Engineer: How does a small protein grip a surface where arginines and a lysine sit among polar side chains and a few hydrophobic ones? That is the problem posed by this MarR family transcriptional regulator from Dehalococcoides.

The target sequence is: MAVVPGRKQKEADQYWVSFGTEDKYIKAGLRLEQVRVLVYRVITKSFQPLGVTPEQAIIMVEIHNSSVSMTPTRLGKIIRRDAAAVSRILGRMQKNGTINLIKDLEYKNLIRIELTPKGVEICEGIEKTIKTQHDVLFKVLNETEVESFIVMLEKINKVASDVLKNMKFKAD

The starting minibinder, our first working design, is: SEEEALKLVRRLFRESGIEFSESGYRLVLRLASEVAAETGKSLEEVADYMVEYFAVFGSGRAADAEEVAEFVREMLR

Modelled complex:
């Protein structure tokens, strides 16, 4: 980086440091990160009236929309958390009255997760909030622009995933 | 002690696949301790709520910690 970092301006509070470059690929990466942060803030703030964290919101939607009975093991794979973390999250959600943990005595103590009536109501609010906020954020783009944007993101995601996979193999 | 509290924070985040630098963990510890004192909740509960905010995007960026702490503070208010 040829430019001295640390020049502080009001713009810097909303943008990544530019690195003093006009390189369009670097600019694209900085813009992507800035947009991610702002979208995250909007969505997360919109969940506050519902009393759930973003992760709890995802869990409730996954339980609600699952075609099969949800279990702690299946949930752990979906949200990429180990058993201890899943247990703590589910315990807090049960204490808050949003889920029930149901022990199936017939199948070697299999535990099933379901939303309570309160949980269903909150989940419906979550789904409405997600739809509303994404409409607010993305309707500045027309339909063609949105489709192109999704395709571009998928292309970058594939490359980034491959790069990370290659780094992991070389570390071994 | 501070070292024991730091071990707790590291454990909670690492169990969830989130890795920070040591300075990142110290920032999280400071913020979680402040929220815990203000809300009357334990350090563990506050830090675990902070994990629930970080885990959604899998960012592992400690730079978001101040915003996450404010979200947790407001939720626990």
């Amino acid at each position: 980086m040829a430019v001295v970092p640390g020049r502080k301006q009001k713009e810097a509070d909303q943008y990544w440091v530019s690195f003093g470059t006009e390189d369009k690929y670097i600019k694209a990466g900085l813009r992507l990160e800035q947009v991610r942060v702002l979208v995250y803030r909007v969505i997360t703030k919109s969940f506050q009236p519902l009393g759930v964290t973003p992760e709890q919101a995802i869990i409730m939607v996954e339980i609600h929309n699952s075609s099969v009975s949800m279990t702690p093991t299946r949930l752990g794979k979906i949200i990429r958390r180990d058993a201890a973390a899943v247990s703590r999250i589910l315990g807090r959600m049960q204490k808050n009255g949003t889920i029930n943990l149901i022990k199936d005595l017939e199948y070697k103590n299999l535990i099933r997760i379901e939303l309570t009536p309160k949980g269903v109501e909150i989940c419906e609010g979550i789904e409405k909030t997600i739809k509303t906020q994404h409409d607010v954020l993305f309707k500045v783009l027309n339909e063609t622009e949105v489709e192109s944007f999704i395709v571009m993101l998928e292309k970058i995601n594939k490359v980034a995933s491959d790069v990370l996979k290659n780094m992991k193999f070389k570390a071994d | 002690s501070e070292e024991e509290a730091l071990k707790l924070v590291r454990r909670l985040f690492r169990e969830s696949g989130i890795e920070f630098s040591e300075s990142g963990y110290r920032l999280v510890l400071r913020l979680a301790s402040e929220v815990a004192a203000e809300t009357g909740k334990s350090l563990e509960e506050v830090a675990d709520y902070m994990v629930e905010y970080f885990a959604v995007f899998g960012s592992g960026r400690a730079a978001d910690a101040e915003e996450v702490a404010e979200f947790v503070r407001e939720m626990l208010r």

Analyst: Charged and polar groups give up water when buried, so each contact has to repay that cost. Every structure and binding change here comes from computation, with nothing measured at the bench.

Engineer: Mutations are always in the binder, beginning with glutamate 52 to methionine in helix 3. Glu52 hydrogen-bonds to the target's Thr53 and Gln56 and forms a salt bridge with its Arg92. Is this candidate a weaker or stronger partner?

Analyst: Far weaker, the prediction says, so Glu52 stays. The candidate cannot be placed reliably on the target. Methionine has the reach but no carboxylate, which probably leaves those polar partners unsatisfied.

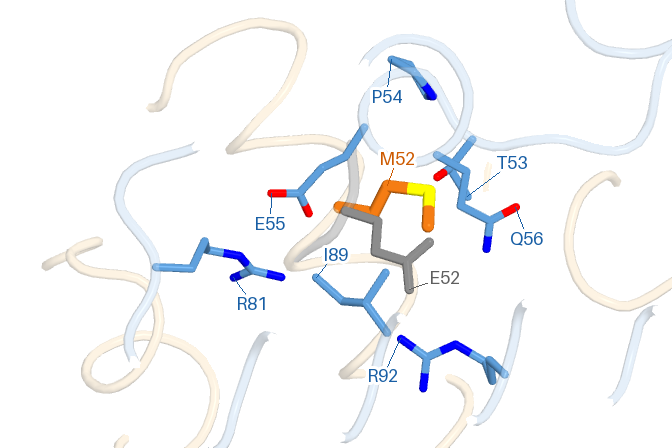
Glutamate 52 to methionine, overlaid on the earlier pose near target Thr53, Gln56 and Arg92, with the old side chain gray, the new one orange and target residues blue. Throughout, dashed lines are the polar contacts of just the one model drawn; the text goes by what most predictions agree on, which may be fewer bonds.

Engineer: Take tyrosine 53 to phenylalanine. Tyr53 lies against the target's Thr44, Thr53 and Pro54, and hydrogen-bonds to its Gln48 and, through the backbone, its Tyr40. Is this a worse binder than the working design?

Analyst: No, it is predicted to bind about the same, and Tyr53 stays. Phenylalanine keeps the ring contacts and loses both hydrogen bonds, while binder Met75 gains contact with target Gly51 and Val52. In this setting the ring seems sufficient.

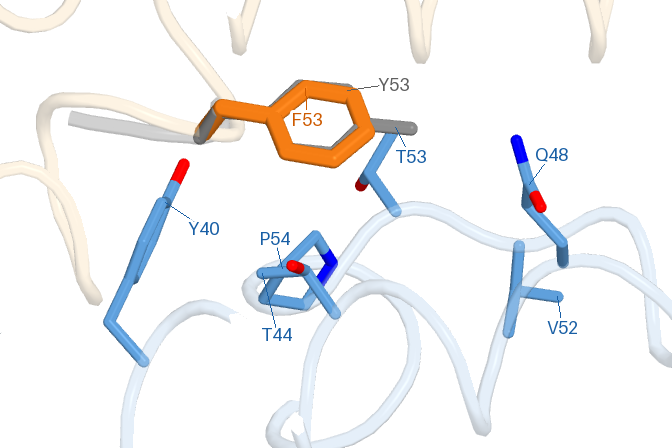
Tyrosine 53 to phenylalanine, with target Thr44, Gln48, Thr53 and Pro54.

Engineer: What about tyrosine 53 to methionine with phenylalanine 57 to tyrosine? Both rings are in helix 3, and Phe57 rests on the target's Tyr40. Does the pair reduce the binder's hold?

Analyst: Yes, the computed hold is reduced, and neither mutation is kept. No dependable binding arrangement emerges. Flexible methionine may be a poor substitute for a flat ring, but the added hydroxyl at 57 could also be responsible.

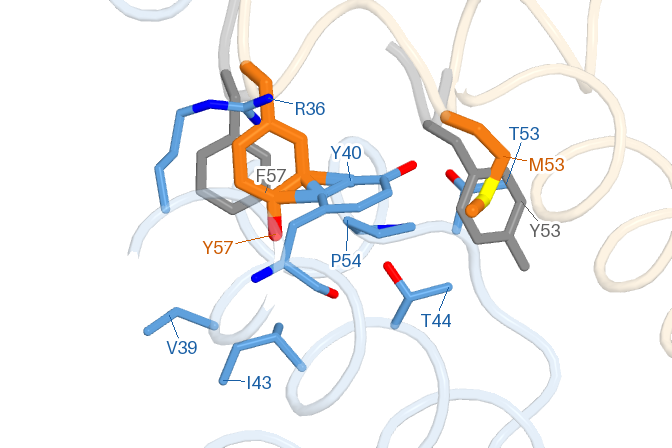
Tyrosine 53 to methionine and phenylalanine 57 to tyrosine, near target Tyr40, Thr44 and Pro54.

Engineer: Also in helix 3, Asp48 forms salt bridges with the target's Arg88 and Arg92. Is binding preserved with aspartate 48 to tyrosine?

Analyst: No, predicted binding falls steeply, so Asp48 remains. The candidate's position on the target becomes uncertain. A bulky neutral ring presumably cannot replace a negative charge beside those arginines.

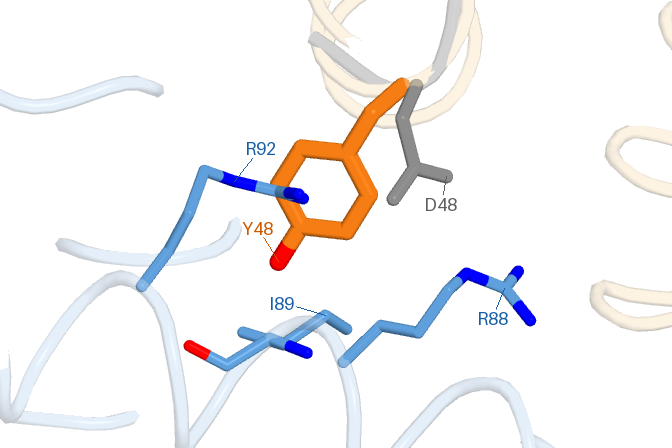
Aspartate 48 to tyrosine, overlaid on the earlier pose, with target Arg88, Ile89 and Arg92.

Engineer: In helix 4, Asp64 only grazes the target's Arg36, while Glu67 forms a salt bridge with its Arg41. Would aspartate 64 to glutamate with glutamate 67 to lysine be a gain or a loss?

Analyst: A predicted loss, and both are dropped. There is no trustworthy model of the contacts. Lysine would put positive charge near target Arg41, a plausible cause, though the two mutations cannot be separated.

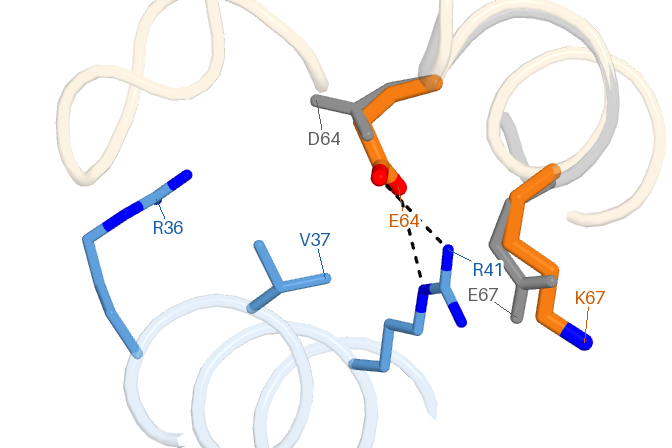
Aspartate 64 to glutamate and glutamate 67 to lysine, with target Arg36, Val37 and Arg41.

Engineer: Suppose that same lightly engaged residue changes alone, aspartate 64 to tyrosine. Is that a weaker or stronger partner?

Analyst: Stronger, by the prediction, and Tyr64 joins the working design. It lies against target Arg41, while binder Phe71 and Met75 add contacts with target Gln48 and Gly51. Aromatic rings sit well against arginine, so this likely turns a marginal position into useful contact surface.

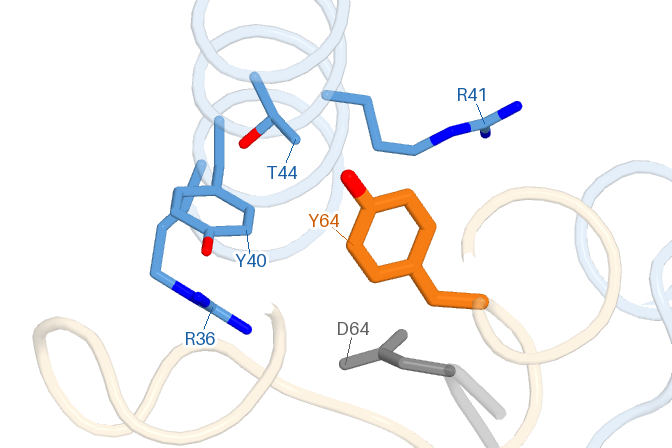
Aspartate 64 to tyrosine, with target Arg36, Tyr40, Arg41 and Thr44.

Engineer: In the loop after helix 1, Ser16 touches and hydrogen-bonds to the target's Arg81. Does serine 16 to proline make a worse binder?

Analyst: No, it is expected to bind better, and Pro16 is carried forward. Proline keeps the contact without the hydrogen bond. Binder Glu15 trades its salt bridge with target Arg88 for one with Arg81 and hydrogen-bonds to the backbone of target Asp82. Proline's rigidity may help position its neighbour.

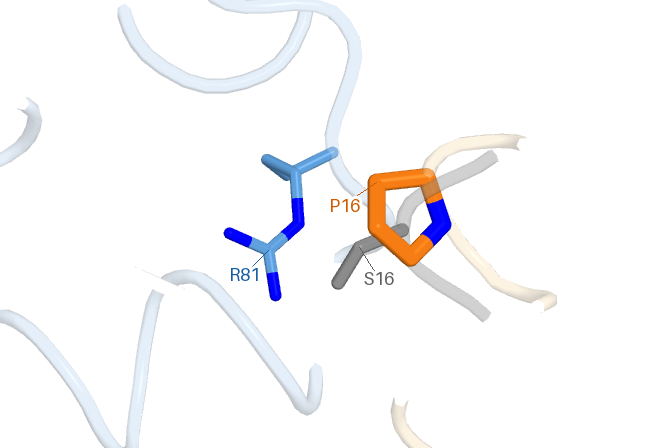
Serine 16 to proline, beside target Arg81.

Engineer: Consider glutamate 52 to leucine. Glu52 still bonds to the target's Thr53, Gln56 and Arg92, and now also touches its Ile89. Does leucine reduce the hold?

Analyst: Yes, the modelled hold is greatly reduced, and Glu52 stays. No convincing bound arrangement appears. As with methionine, hydrophobic contact apparently cannot make up for the polar network, even with an isoleucine nearby.

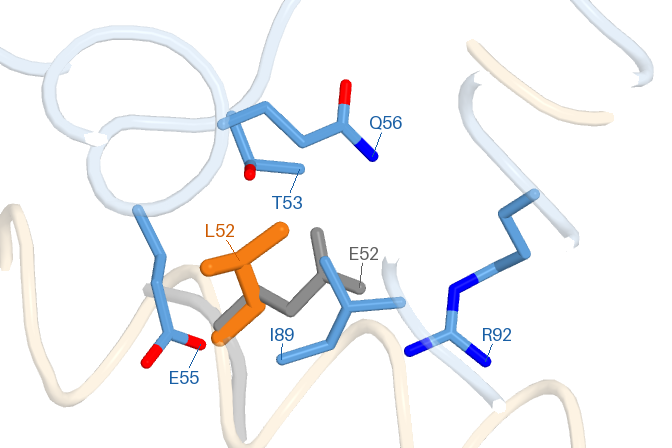
Glutamate 52 to leucine, overlaid on the earlier pose, with target Thr53, Gln56, Ile89 and Arg92.

Engineer: With Tyr64 and Pro16 in the binder, Tyr53 has the same partners as before, including the target's Gln48. Is binding preserved with tyrosine 53 to phenylalanine now?

Analyst: No, it is sharply reduced in the prediction, so Tyr53 is retained. The binder shifts, and the ring loses target Pro54 along with both hydrogen bonds. Binder Glu52 loses its bonds to target Glu55 and Gln56, and Pro16 leaves target Arg81. The hydroxyl's value seems to depend on the surrounding design, though the contacts do not show why.

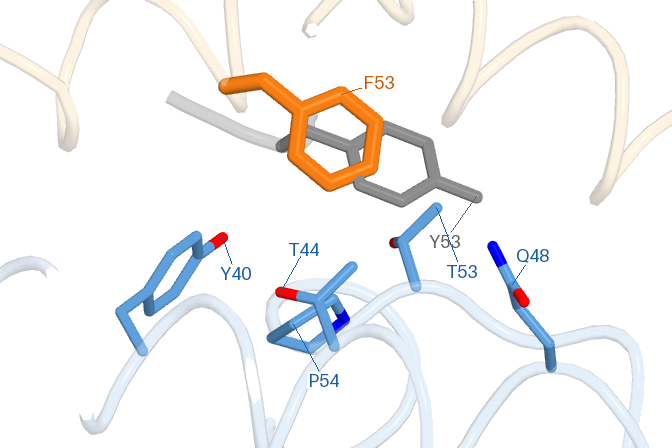
Tyrosine 53 to phenylalanine, with target Tyr40, Thr44, Gln48, Thr53 and Pro54.

Engineer: Phe71, in helix 4, covers the target's Thr44, Lys45 and Gln48. Would phenylalanine 71 to isoleucine be a gain or a loss?

Analyst: A computed loss, so Phe71 stays. Isoleucine reaches only target Gln48. Binder Tyr53 loses its hydrogen bond to that glutamine, and Met75 loses target Gly51 and Val52. The broad ring probably supports this whole patch in a way a smaller branched side chain cannot.

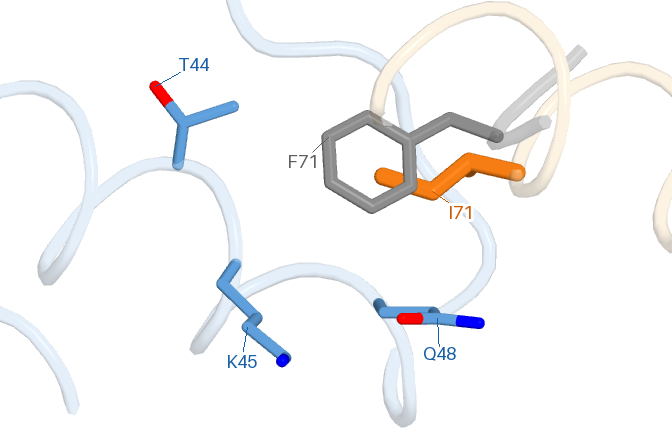
Phenylalanine 71 to isoleucine, with target Thr44, Lys45 and Gln48.

Engineer: Take phenylalanine 57 to aspartate with arginine 61 to aspartate. Phe57 leans on the target's Tyr40, and Arg61, in the following loop, has no lasting target contact. Weaker or stronger?

Analyst: Far stronger, as modelled, and both enter the working design. Each aspartate forms a salt bridge with target Arg41, whose bridge to binder Glu67 disappears, and the backbone of Asp57 hydrogen-bonds to target Arg36. Removing a positive charge and adding negative ones likely suits this basic patch, but the credit belongs to the pair.

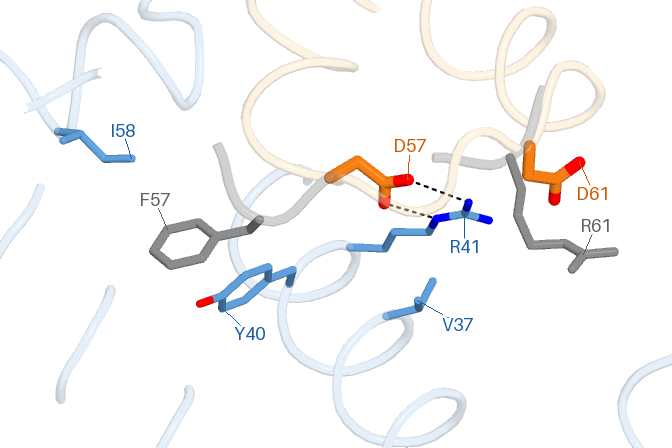
Phenylalanine 57 to aspartate and arginine 61 to aspartate, with target Val37, Tyr40 and Arg41.

Engineer: Glu15, in helix 1, pairs with the target's Arg81 and bonds to the backbone of its Asp82, yet sits near that aspartate's like charge. Does glutamate 15 to leucine make a worse binder?

Analyst: Yes, it is predicted to bind worse, and Glu15 stays. Leucine merely touches target Arg81, and binder Pro16 loses its contact there. The polar bonds seem to be worth more than relief from the repulsion.

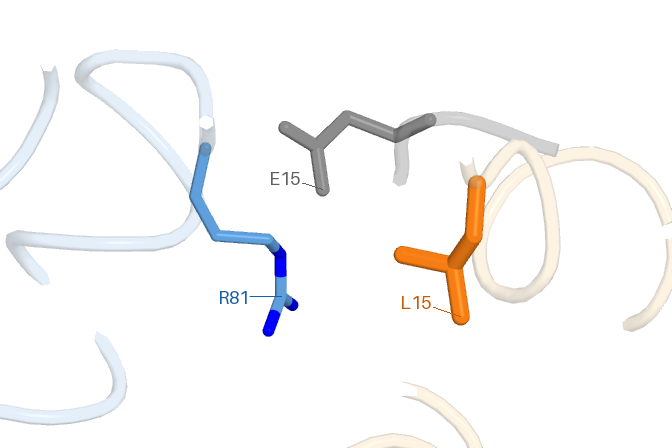
Glutamate 15 to leucine beside target Arg81, with the old binder overlaid on the new pose.

Engineer: Asp48 still bridges the target's Arg88 and Arg92. Does aspartate 48 to glutamate reduce the hold?

Analyst: No, the computed hold is essentially unaffected, and the working design keeps Asp48. Glutamate makes both salt bridges, though it lies less closely against target Arg92. Set beside the tyrosine result, this suggests that charge matters more here than exact length.

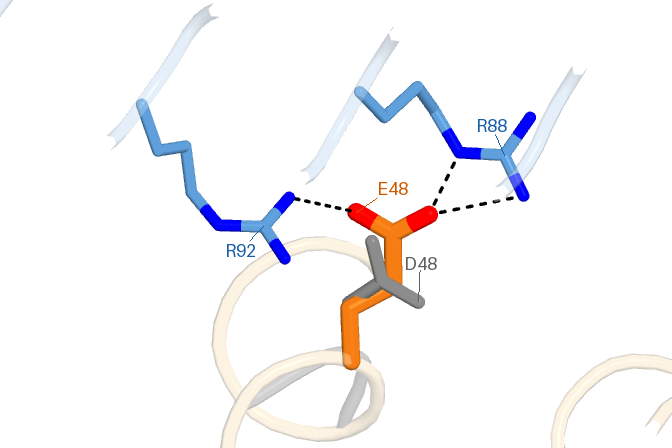
Aspartate 48 to glutamate, with target Arg88 and Arg92.

Engineer: Asp57 has a salt bridge to the target's Arg41 and a backbone hydrogen bond to its Arg36. Is binding preserved with aspartate 57 to asparagine?

Analyst: No, predicted binding is reduced, so Asp57 remains. Asparagine hydrogen-bonds to target Arg36 and touches Tyr40 but loses the salt bridge, even as binder Glu67 regains its own to Arg41. Since the two side chains are so alike in size, the charge at 57 probably contributes in its own right.

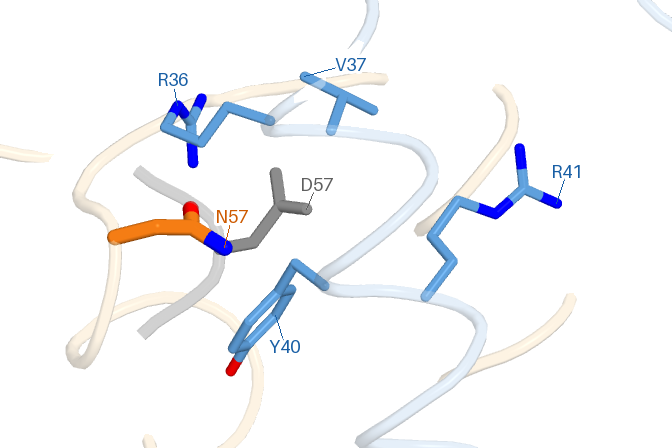
Aspartate 57 to asparagine, with target Arg36, Val37, Tyr40 and Arg41.

Engineer: Would glutamate 15 to tryptophan, putting a large ring where Glu15 meets the target's Arg81 and Asp82, be a gain or a loss?

Analyst: A large predicted loss, and Glu15 is retained. Tryptophan touches target Arg81 without the polar bonds, and binder Pro16 again loses contact. A new salt bridge from binder Arg14 to target Asp82 apparently cannot compensate. Unlike at 64, this ring displaces a well-connected residue.

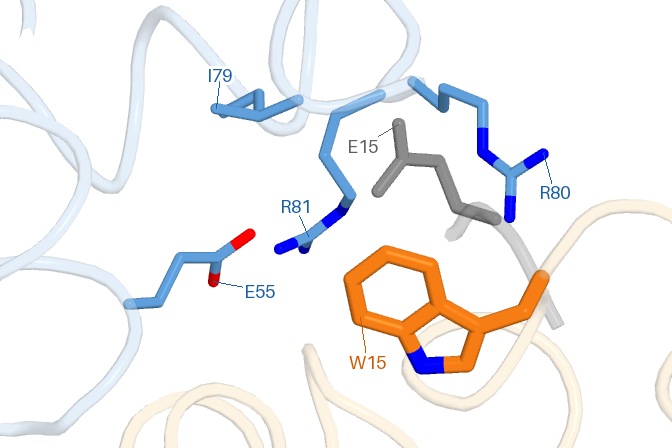
Glutamate 15 to tryptophan near target Glu55, Arg80 and Arg81, with the old binder overlaid on the new pose.

Engineer: And glutamate 15 to arginine with aspartate 57 to glycine? The old residues pair with the target's Arg81 and Arg41, respectively. Is this partner weaker or stronger?

Analyst: Much weaker, according to the prediction, and neither is kept. The binder moves. Arg15 finds target Glu55 but sits beside the like charge of Arg81. Gly57 makes no sustained contact, and binder Asp61 loses its bridge to target Arg41. Both ends of the interface probably suffer, in unknown shares.

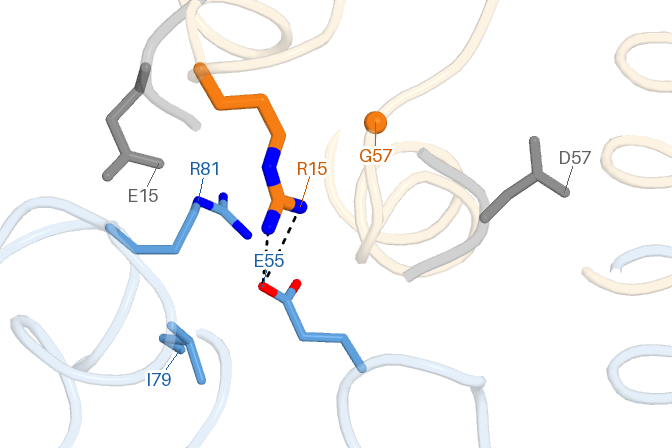
Glutamate 15 to arginine and aspartate 57 to glycine, with target Glu55, Ile79 and Arg81 and the old binder overlaid on the new pose.

Engineer: Which design comes out best overall?

Analyst: The one carrying serine 16 to proline, phenylalanine 57 to aspartate, arginine 61 to aspartate and aspartate 64 to tyrosine. It is predicted to bind far better than the start, with a confidently modelled interface.

Its sequence is: SEEEALKLVRRLFREPGIEFSESGYRLVLRLASEVAAETGKSLEEVADYMVEYFAVDGSGDAAYAEEVAEFVREMLR

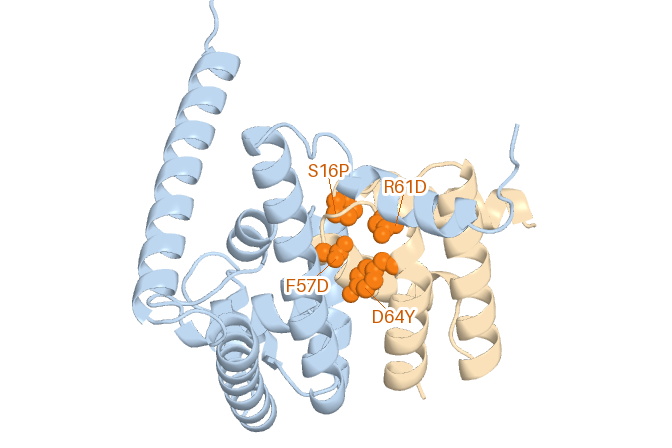
The final complex, with the target pale blue, the binder pale orange and side chains that differ from the start as orange spheres.

Engineer: So what does this target want from a binder?

Analyst: The predictions favor carboxylates placed against its arginines: binder Glu15 at Arg81, aspartate or glutamate 48 at Arg88 and Arg92, and Asp57 with Asp61 at Arg41. Binder Glu52 appears central, linking target Thr53, Gln56 and Arg92.

Among those charges they favor rings: binder Tyr53, hydroxyl included, over target Thr44, Thr53 and Pro54; Phe71 across target Lys45 and Gln48; and Tyr64 against target Arg41. Proline is preferred to serine at binder position 16, beside target Arg81.

They argue against hydrophobic replacements at binder positions 15, 48 and 52, neutralizing Asp57, or shrinking Phe71. Positive charge facing the arginines also looks unfavorable, though that evidence comes only from paired mutations. And a substitution that looks harmless in one design, as phenylalanine does at 53, needs checking again once other positions change.